# Substitutions in a nanobody against a gamma-glutamylcyclotransferase family protein

The target is a gamma-glutamylcyclotransferase family protein from Priestia aryabhattai.

Target sequence: MKNSIPTIKMLGKTMYLYWCYGSNLNQEQMSKRCPDAIPLERAELPSHKLLFRGNSRGFGVATVERDNGSSIPGALWAISERDMKTLDRYEGYPRLYTRGTIRVVNEDGQILDAMTYWMHQSYPKAMPSNDYITTIYNGYMDFGLDARRLHSFYQKHIDELLSEELEYGL

Starting nanobody, numbered sequentially rather than by an antibody scheme: EVQLVESGGGLVQAGGSLRLSCAASGSISSVFVSRWYRQAPGKQRELVASIFIRGTTYYVDSVKGRFTISRDNAENTLYLQMNSLKPEDTAVYYCWDKPASFGSKSYWGQGTQVTVSS

Backbone model:
């Protein structure tokens, strides 16, 4: 009973409710990855921060972690079962990203359960490529999210990475 | 205050076409997403089509290739071109706008009846 993925009824059928915060905000990219996916609305994840950890090739990819002082802008998608399978492949689930249920707050103040992906904290922090960040930025524009918040997370990530490098001699 | 007013509904024979319009009144900021919904008697309101601020469109499968959503930002008007209409398209059609400013309330129109006879 621990694998219940939140659902929404769309188009006369049951679909999964997926919350994203990274490159899957990009509607062009998402249309190629998940042909059945329908963008729904904007929603924020409270008490979390956005940062970047290295994938299997060492490139920074977006993830979220608990942080009481921050909230993360994002968006909800309705995705089909076949979209979920394709998305799991793109995310490298379960090895690179894991997934689970989180609570997000939409623009009407409603608390919604949605599925999302995040990385294990054992992956080292790393810098994302300019192309990857640009993909996320365009996703912010697609959903009308405030890109200054993306810039703030990115700058904090750089500051934290440099600070850790100095402290630990890495 | 912003009001959305649909027009262009009516009675049409199967195979015919209608163009729905949704005009916004009052002070309008940029719109993040506009949608058409429809509700047949005794059924739940369902999404028909969406258009996002940068022009990306989405359609339910039952209307793909027959319906086209568009928006004229200069006239603050949302459109739904409905071709090859079927009796199953009979419903009250509603427009819906969500302003670009995060946290803004969405706006609904009052609806326009579309009836497709065989």
């Amino acid at each position: 009973m621990k694998n219940s993925i939140p659902t929404i009824k769309m188009l006369g059928k049951t679909m999964y409710l997926y919350w994203c915060y990274g490159s899957n905000l990009n509607q062009e990219q998402m249309s190629k990855r998940c042909p059945d996916a329908i963008p729904l609305e904007r929603a924020e994840l409270p008490s979390h921060k956005l940062l970047f950890r290295g994938n299997s090739r060492g490139f920074g990819v977006a993830t979220v972690e608990r942080d009481n002082g921050s909230s993360i802008p994002g968006a909800l998608w309705a995705i089909s079962e076949r979209d979920m399978k394709t998305l799991d492949r793109y995310e490298g689930y379960p090895r690179l990203y894991t997934r689970g249920t989180i609570r997000v707050v939409n623009e009407d103040g409603q608390i919604l359960d949605a599925m999302t992906y995040w990385m294990h904290q054992s992956y080292p922090k790393a810098m994302p490529s300019n192309d990857y960040i640009t993909t996320i930025y365009n996703g912010y524009m697609d959903f009308g999210l405030d890109a200054r918040r993306l810039h703030s997370f990115y700058q904090k990530h750089i500051d934290e990475l440099l600070s850790e490098e100095l402290e630990y001699g890495l | 205050e912003v009001q959305l007013v649909e027009s262009g509904g009516g009675l049409v024979q199967a195979g015919g076409s209608l163009r729905l319009s949704c005009a916004a009144s009052g002070s309008i900021s940029s719109v993040f997403v506009s949608r058409w919904y429809r509700q047949a008697p005794g059924k739940q309101r369902e999404l028909v089509a969406s258009i996002f601020i940068r022009g990306t469109t989405y359609y339910v499968d039952s209307v793909k290739g027959r319906f086209t959503i568009s928006r004229d930002n200069a006239e603050n008007t949302l459109y739904l071109q409905m071709n090859s209409l079927k009796p199953e398209d009979t419903a009250v059609y509603y427009c819906w706008d969500k302003p670009a400013s995060f946290g803004s309330k969405s706006y609904w129109g009052q609806g326009t009846q579309v009836t497709v006879s065989s």

All structures and binding effects here are computed predictions, not measurements.

## Round 1: P99→V

The prediction for P99→V is greatly impaired binding. In the starting design, our first baseline, P99 in CDR3 makes a backbone hydrogen bond to target R42. With valine, the binder cannot be placed reliably. Proline restricts the backbone, so it may hold this loop in a useful shape. The baseline stays.

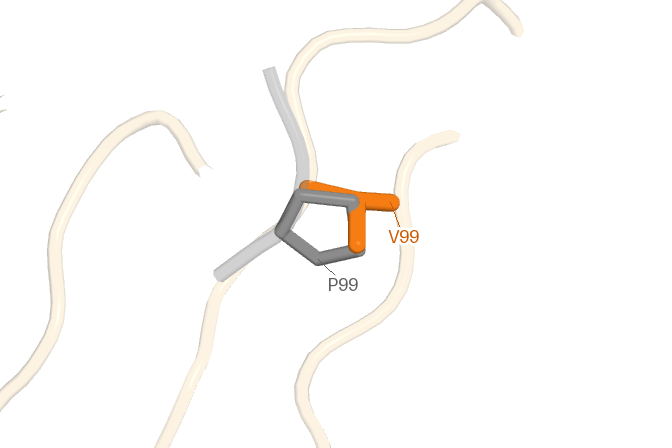
P99→V, with no target residue near enough to draw; close-ups show old side chains in gray, new ones in orange and target residues in blue. The close-ups each come from a single predicted structure, whose polar contacts are dashed; the text goes by what most predictions agree on, which may be fewer bonds.

## Round 2: F52→P, Y58→T, F102→N

With these installed, the nanobody is expected to be a roughly equivalent binder. In CDR2, position 52 keeps target P39 but loses Q27, while 58 moves from P39 to I38. In CDR3, N102 gives up phenylalanine's contacts with target R42, E44 and E107. The pose shifts, and new contacts from binder F32, V33 and L47 may offset the losses. The baseline is unchanged.

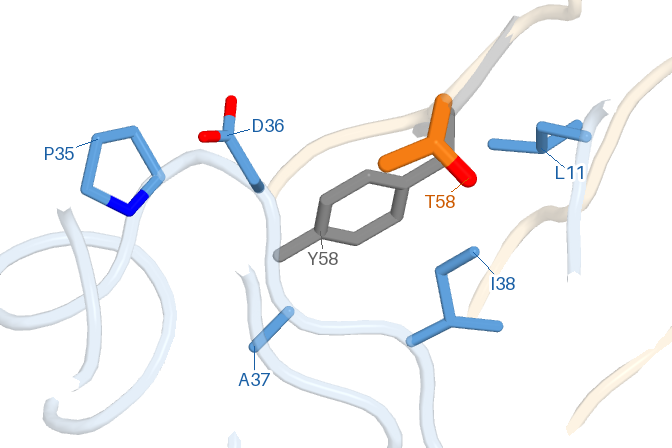
Y58→T near target L11, A37 and I38, with the old binder laid onto the new pose.

## Round 3: F32→L, Y58→L, A100→N

This variant is predicted to bind far less tightly than the baseline. Binder F32, in CDR1, rests against target R42 and F143, Y58 meets P39, and A100's backbone bonds to R42. No dependable pose survives the substitutions, and we cannot say which is responsible. None is kept.

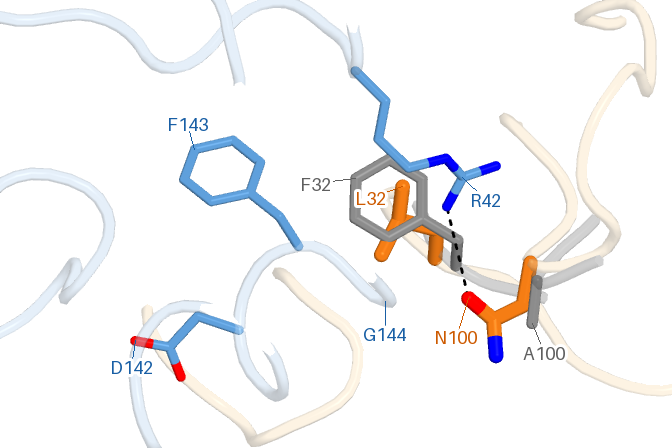
F32→L and A100→N beside target R42, F143 and G144.

## Round 4: F52→I

Modelling F52→I gives much weaker binding. The binder's ring lies against target Q27 and P39, whereas isoleucine leaves the pose uncertain. Both side chains are hydrophobic, so shape probably matters: a flat ring can cover a proline in a way that a branched chain may not. F52 stays.

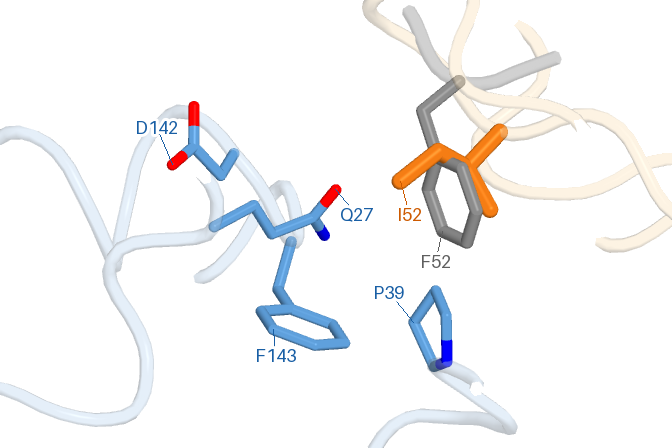
F52→I among target Q27, P39, D142 and F143.

## Round 5: F102→W

With F102→W, the nanobody is expected to be a superior binder. Tryptophan retains phenylalanine's contacts with target R42, E44 and E107 and adds A43. Its larger ring plausibly covers more of this strand, where long charged side chains offer nonpolar stems to lean on. This becomes the baseline.

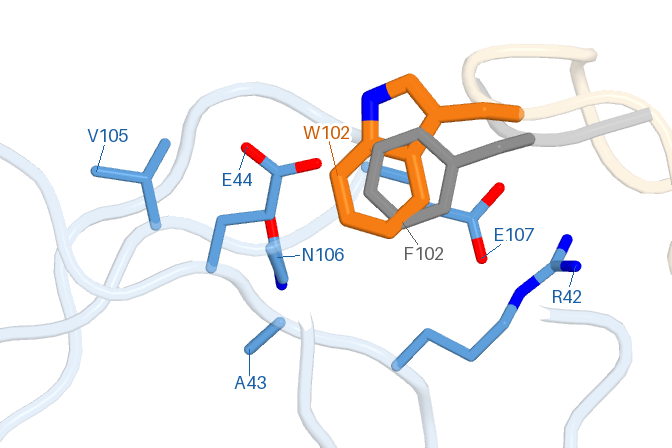
F102→W alongside target R42, A43, E44 and E107.

## Round 6: F52→I, Y58→F

The pair is predicted to bind far more weakly than the baseline. Binder F52 touches target P39, and Y58 touches I38 and P39, but the variant has no trustworthy pose. F52→I alone did the same in round 4, so we learn little about Y58→F. Both are dropped.

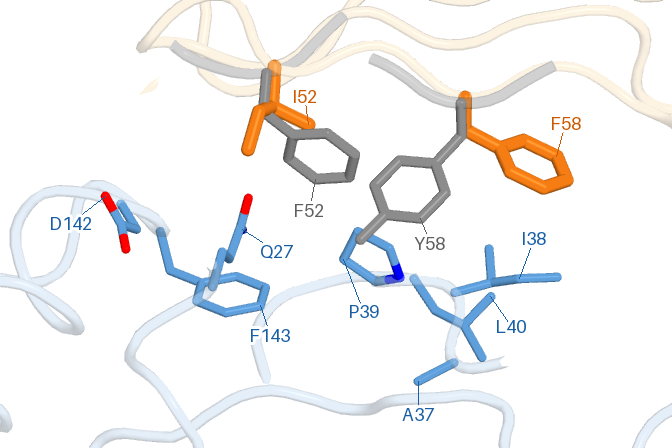
Y58→F and F52→I near target Q27, I38, P39 and F143.

## Round 7: F32→Q, F52→M, A100→D

The computed result is severely impaired binding. The rings that met target R42, F143 and P39 are replaced by flexible chains, and a charge appears at binder position 100, whose backbone bonded to R42. The pose becomes unreliable, possibly through any of these changes. The baseline holds.

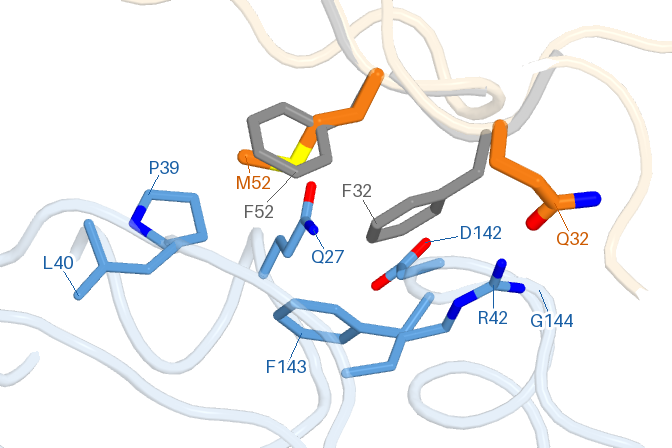
F32→Q and F52→M near target P39, R42 and F143, with the variant laid onto the earlier design's pose.

## Round 8: F32→H, R54→S

These substitutions are expected to make a much poorer binder. H32 keeps target R42 and F143 and adds a hydrogen bond to the F143 backbone. In CDR2, S54 still touches target D142 but loses arginine's salt bridge to it and its contact with M141. Binder K98 also loses its salt bridge to target E107. The lost charge pairs may outweigh the new bond, and we keep the baseline.

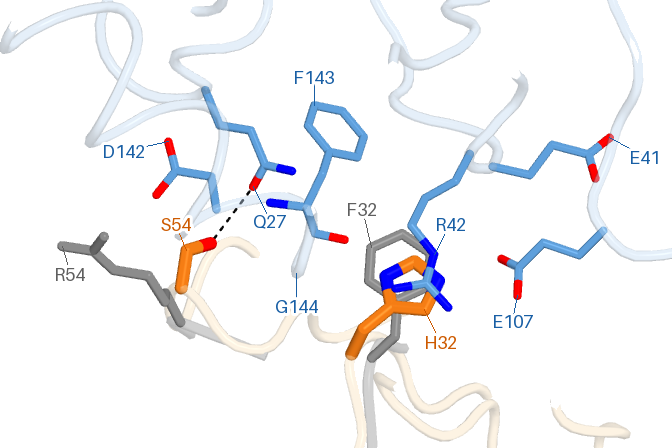
F32→H and R54→S with target R42, D142 and F143.

## Round 9: Y58→F, K98→R

This variant is predicted to bind more tightly than the baseline. In CDR3, R98 preserves lysine's salt bridge to target E107, lies against that residue and adds a bridge to D108. F58 keeps target I38 but loses P39. Arginine's broad charged group seems suited to neighbouring acids, though neither substitution is tested alone. Both are carried forward.

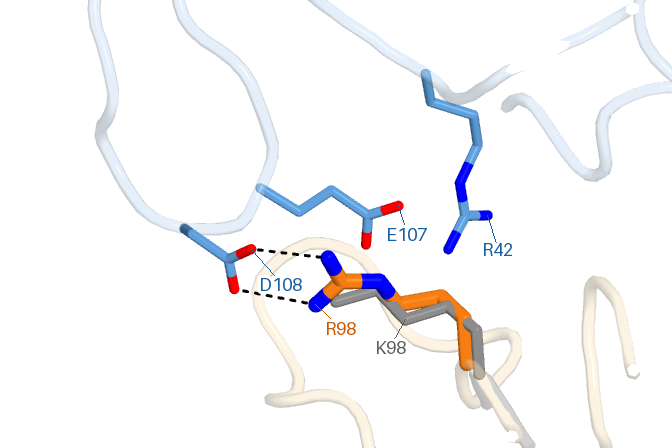
K98→R near target R42, E107 and D108.

## Round 10: F32→D, S101→D

The prediction is a large loss of binding. Binder F32 sits against target R42 and F143, while S101 in CDR3 only grazes R42 and E107. With both aspartates, no convincing pose emerges. A short acid is probably a poor partner for the F143 ring, but the two effects are confounded. Neither is kept.

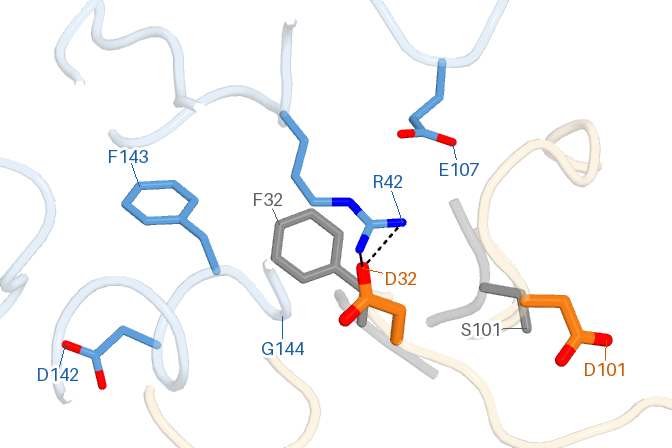
F32→D and S101→D near target R42, E107 and F143.

## Round 11: I53→P, R98→S

With this pair installed, the expected binder is far inferior. Binder I53 only brushes target M141, D142 and G144, whereas R98 pairs with E107 and D108. The variant cannot be positioned with confidence. Serine cannot form those salt bridges, and proline may also distort CDR2. The baseline stands.

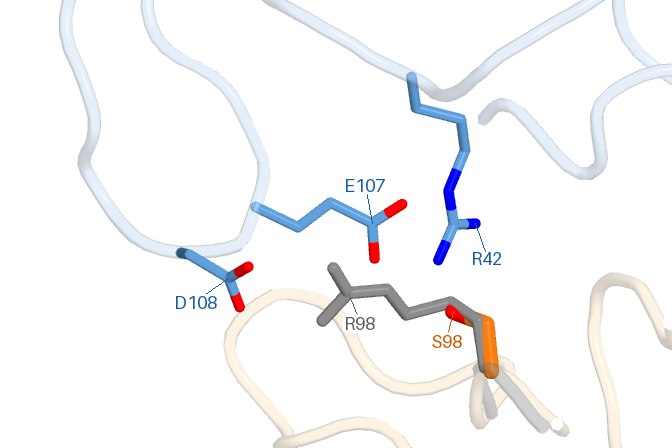
R98→S beside target R42, E107 and D108.

## Round 12: F32→M, P99→R

The variant is predicted to bind much less tightly. Yet M32 still meets target R42 and F143, and R99 keeps the backbone bond to R42. Elsewhere, binder T56 loses a hydrogen bond to target Q27, F58 trades I38 for W77, and F52 gains F143. These changes hardly explain so large a drop, although losing proline echoes round 1. We discard both.

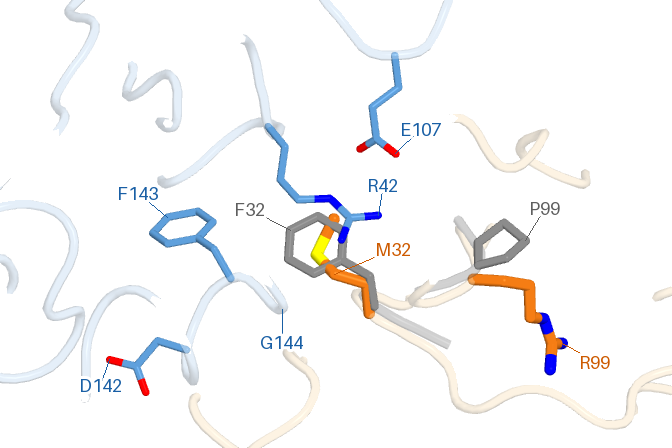
F32→M and P99→R near target R42, E107 and F143.

## Round 13: F32→L, A100→L, S101→E

Modelling these gives improved binding. L32 keeps target R42 and F143, L100 retains the backbone bond to R42 while reaching G144, and E101 remains peripheral. Binder R35 gains contact with target L40 and a hydrogen bond to the P39 backbone, and F52 gains F143. Meanwhile, binder F58 loses I38 and R98 loses its bridge to E107.

A closer fit around target F143 and G144 may explain the gain, but the credit is shared. All three enter the baseline. Note that F32→L also appeared in round 3, with different partners and the opposite outcome.

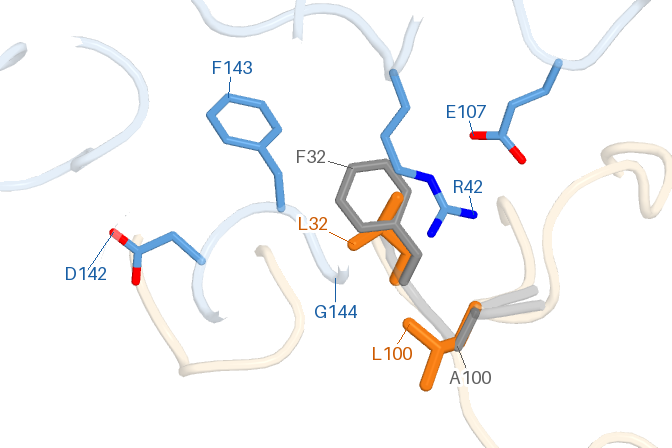
F32→L and A100→L against target R42, F143 and G144.

## Round 14: R54→S

With R54→S, the nanobody is expected to be an inferior binder. Arginine engages a target helix through a salt bridge to D142, contact with M141 and a hydrogen bond to the N138 backbone. Serine merely touches D142 and bonds to Q27, and binder R35 loses its recent gains. As round 8 hinted, length and positive charge seem valuable here. R54 stays.

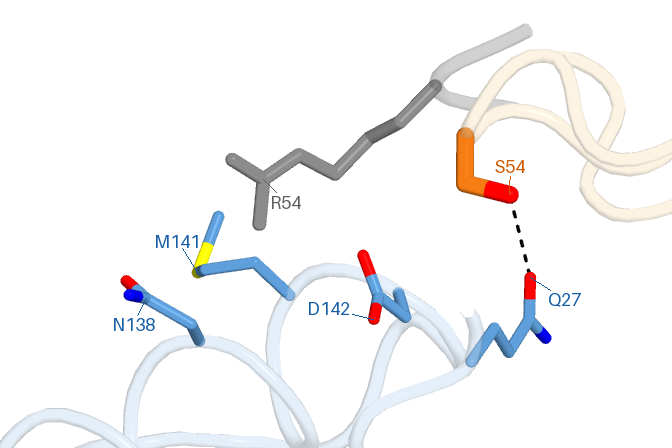
R54→S with target Q27, N138, M141 and D142.

## Round 15: F58→Y, L100→F

This variant is predicted to bind far less tightly than the baseline. Binder F58 contacts target Q27, P39 and W77, whereas Y58 meets I38 instead. F100 keeps leucine's contacts, but binder R35 no longer lies against target L40, and R54 loses its bond to N138. Earlier baselines tolerated Y58, so the cause may be the bulkier F100 or the combination. Neither is retained.

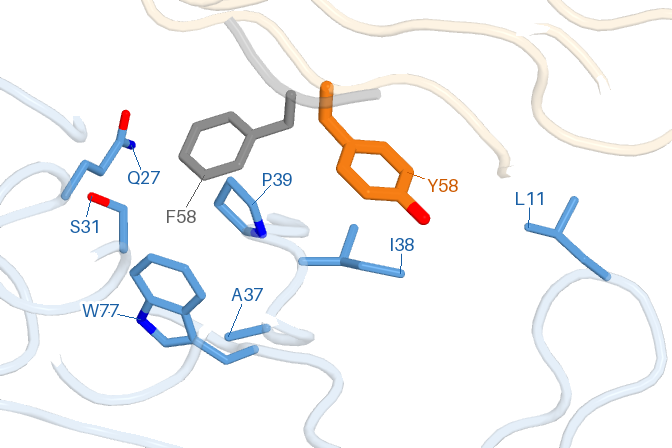
F58→Y near target Q27, I38, P39 and W77.

## Round 16: L32→D

The computed effect of L32→D is greatly impaired binding. Leucine nestles against target R42 and F143, and aspartate leaves no credible pose. Although an acid might pair with R42, this site appears to prefer nonpolar contact, consistent with round 10. L32 stays.

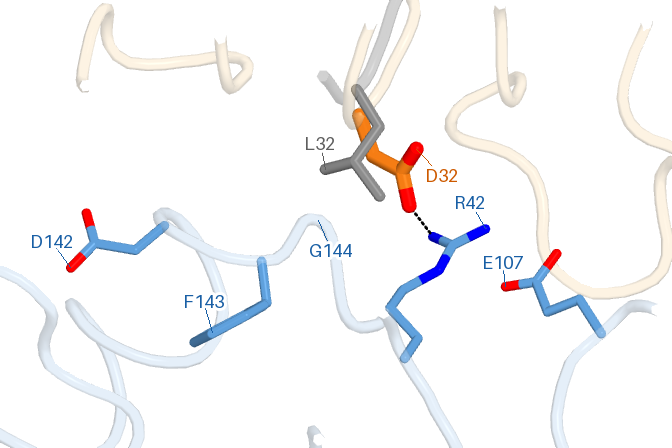
L32→D beside target R42, D142 and F143.

## The resulting design

The best design comes from round 13 and carries F32→L, Y58→F, K98→R, A100→L, S101→E and F102→W. It is predicted to bind far better than the start, with a confidently modelled interface.

Final sequence: EVQLVESGGGLVQAGGSLRLSCAASGSISSVLVSRWYRQAPGKQRELVASIFIRGTTFYVDSVKGRFTISRDNAENTLYLQMNSLKPEDTAVYYCWDRPLEWGSKSYWGQGTQVTVSS

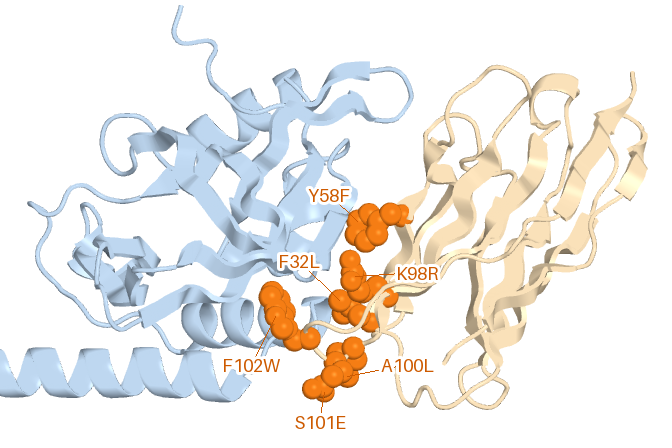
The whole final complex, with the target pale blue, the binder pale orange and side chains that differ from the start as orange spheres.

## What this target wants

The predictions favor nonpolar coverage along the target strand from I38 to E44 and at nearby F143. On the binder, that means leucine or phenylalanine at 32, phenylalanine at 52 and 58 around target P39, and tryptophan at 102, the one gain traced to a single substitution. Leucine at 100 suits target G144, though it is tested only in combination.

They also favor long positive side chains facing the target's acids: binder R54 at D142, and R98 at E107 and D108. Hydrogen bonds complete the interface, from binder R35 to the backbone of target P39 and L40, and from the CDR3 backbone to target R42 and E107.

The predictions argue against aspartate at binder position 32, isoleucine at 52, serine at 54 and replacing P99. Variants with serine at 98 or phenylalanine at 100 also fare poorly, though neither change is isolated.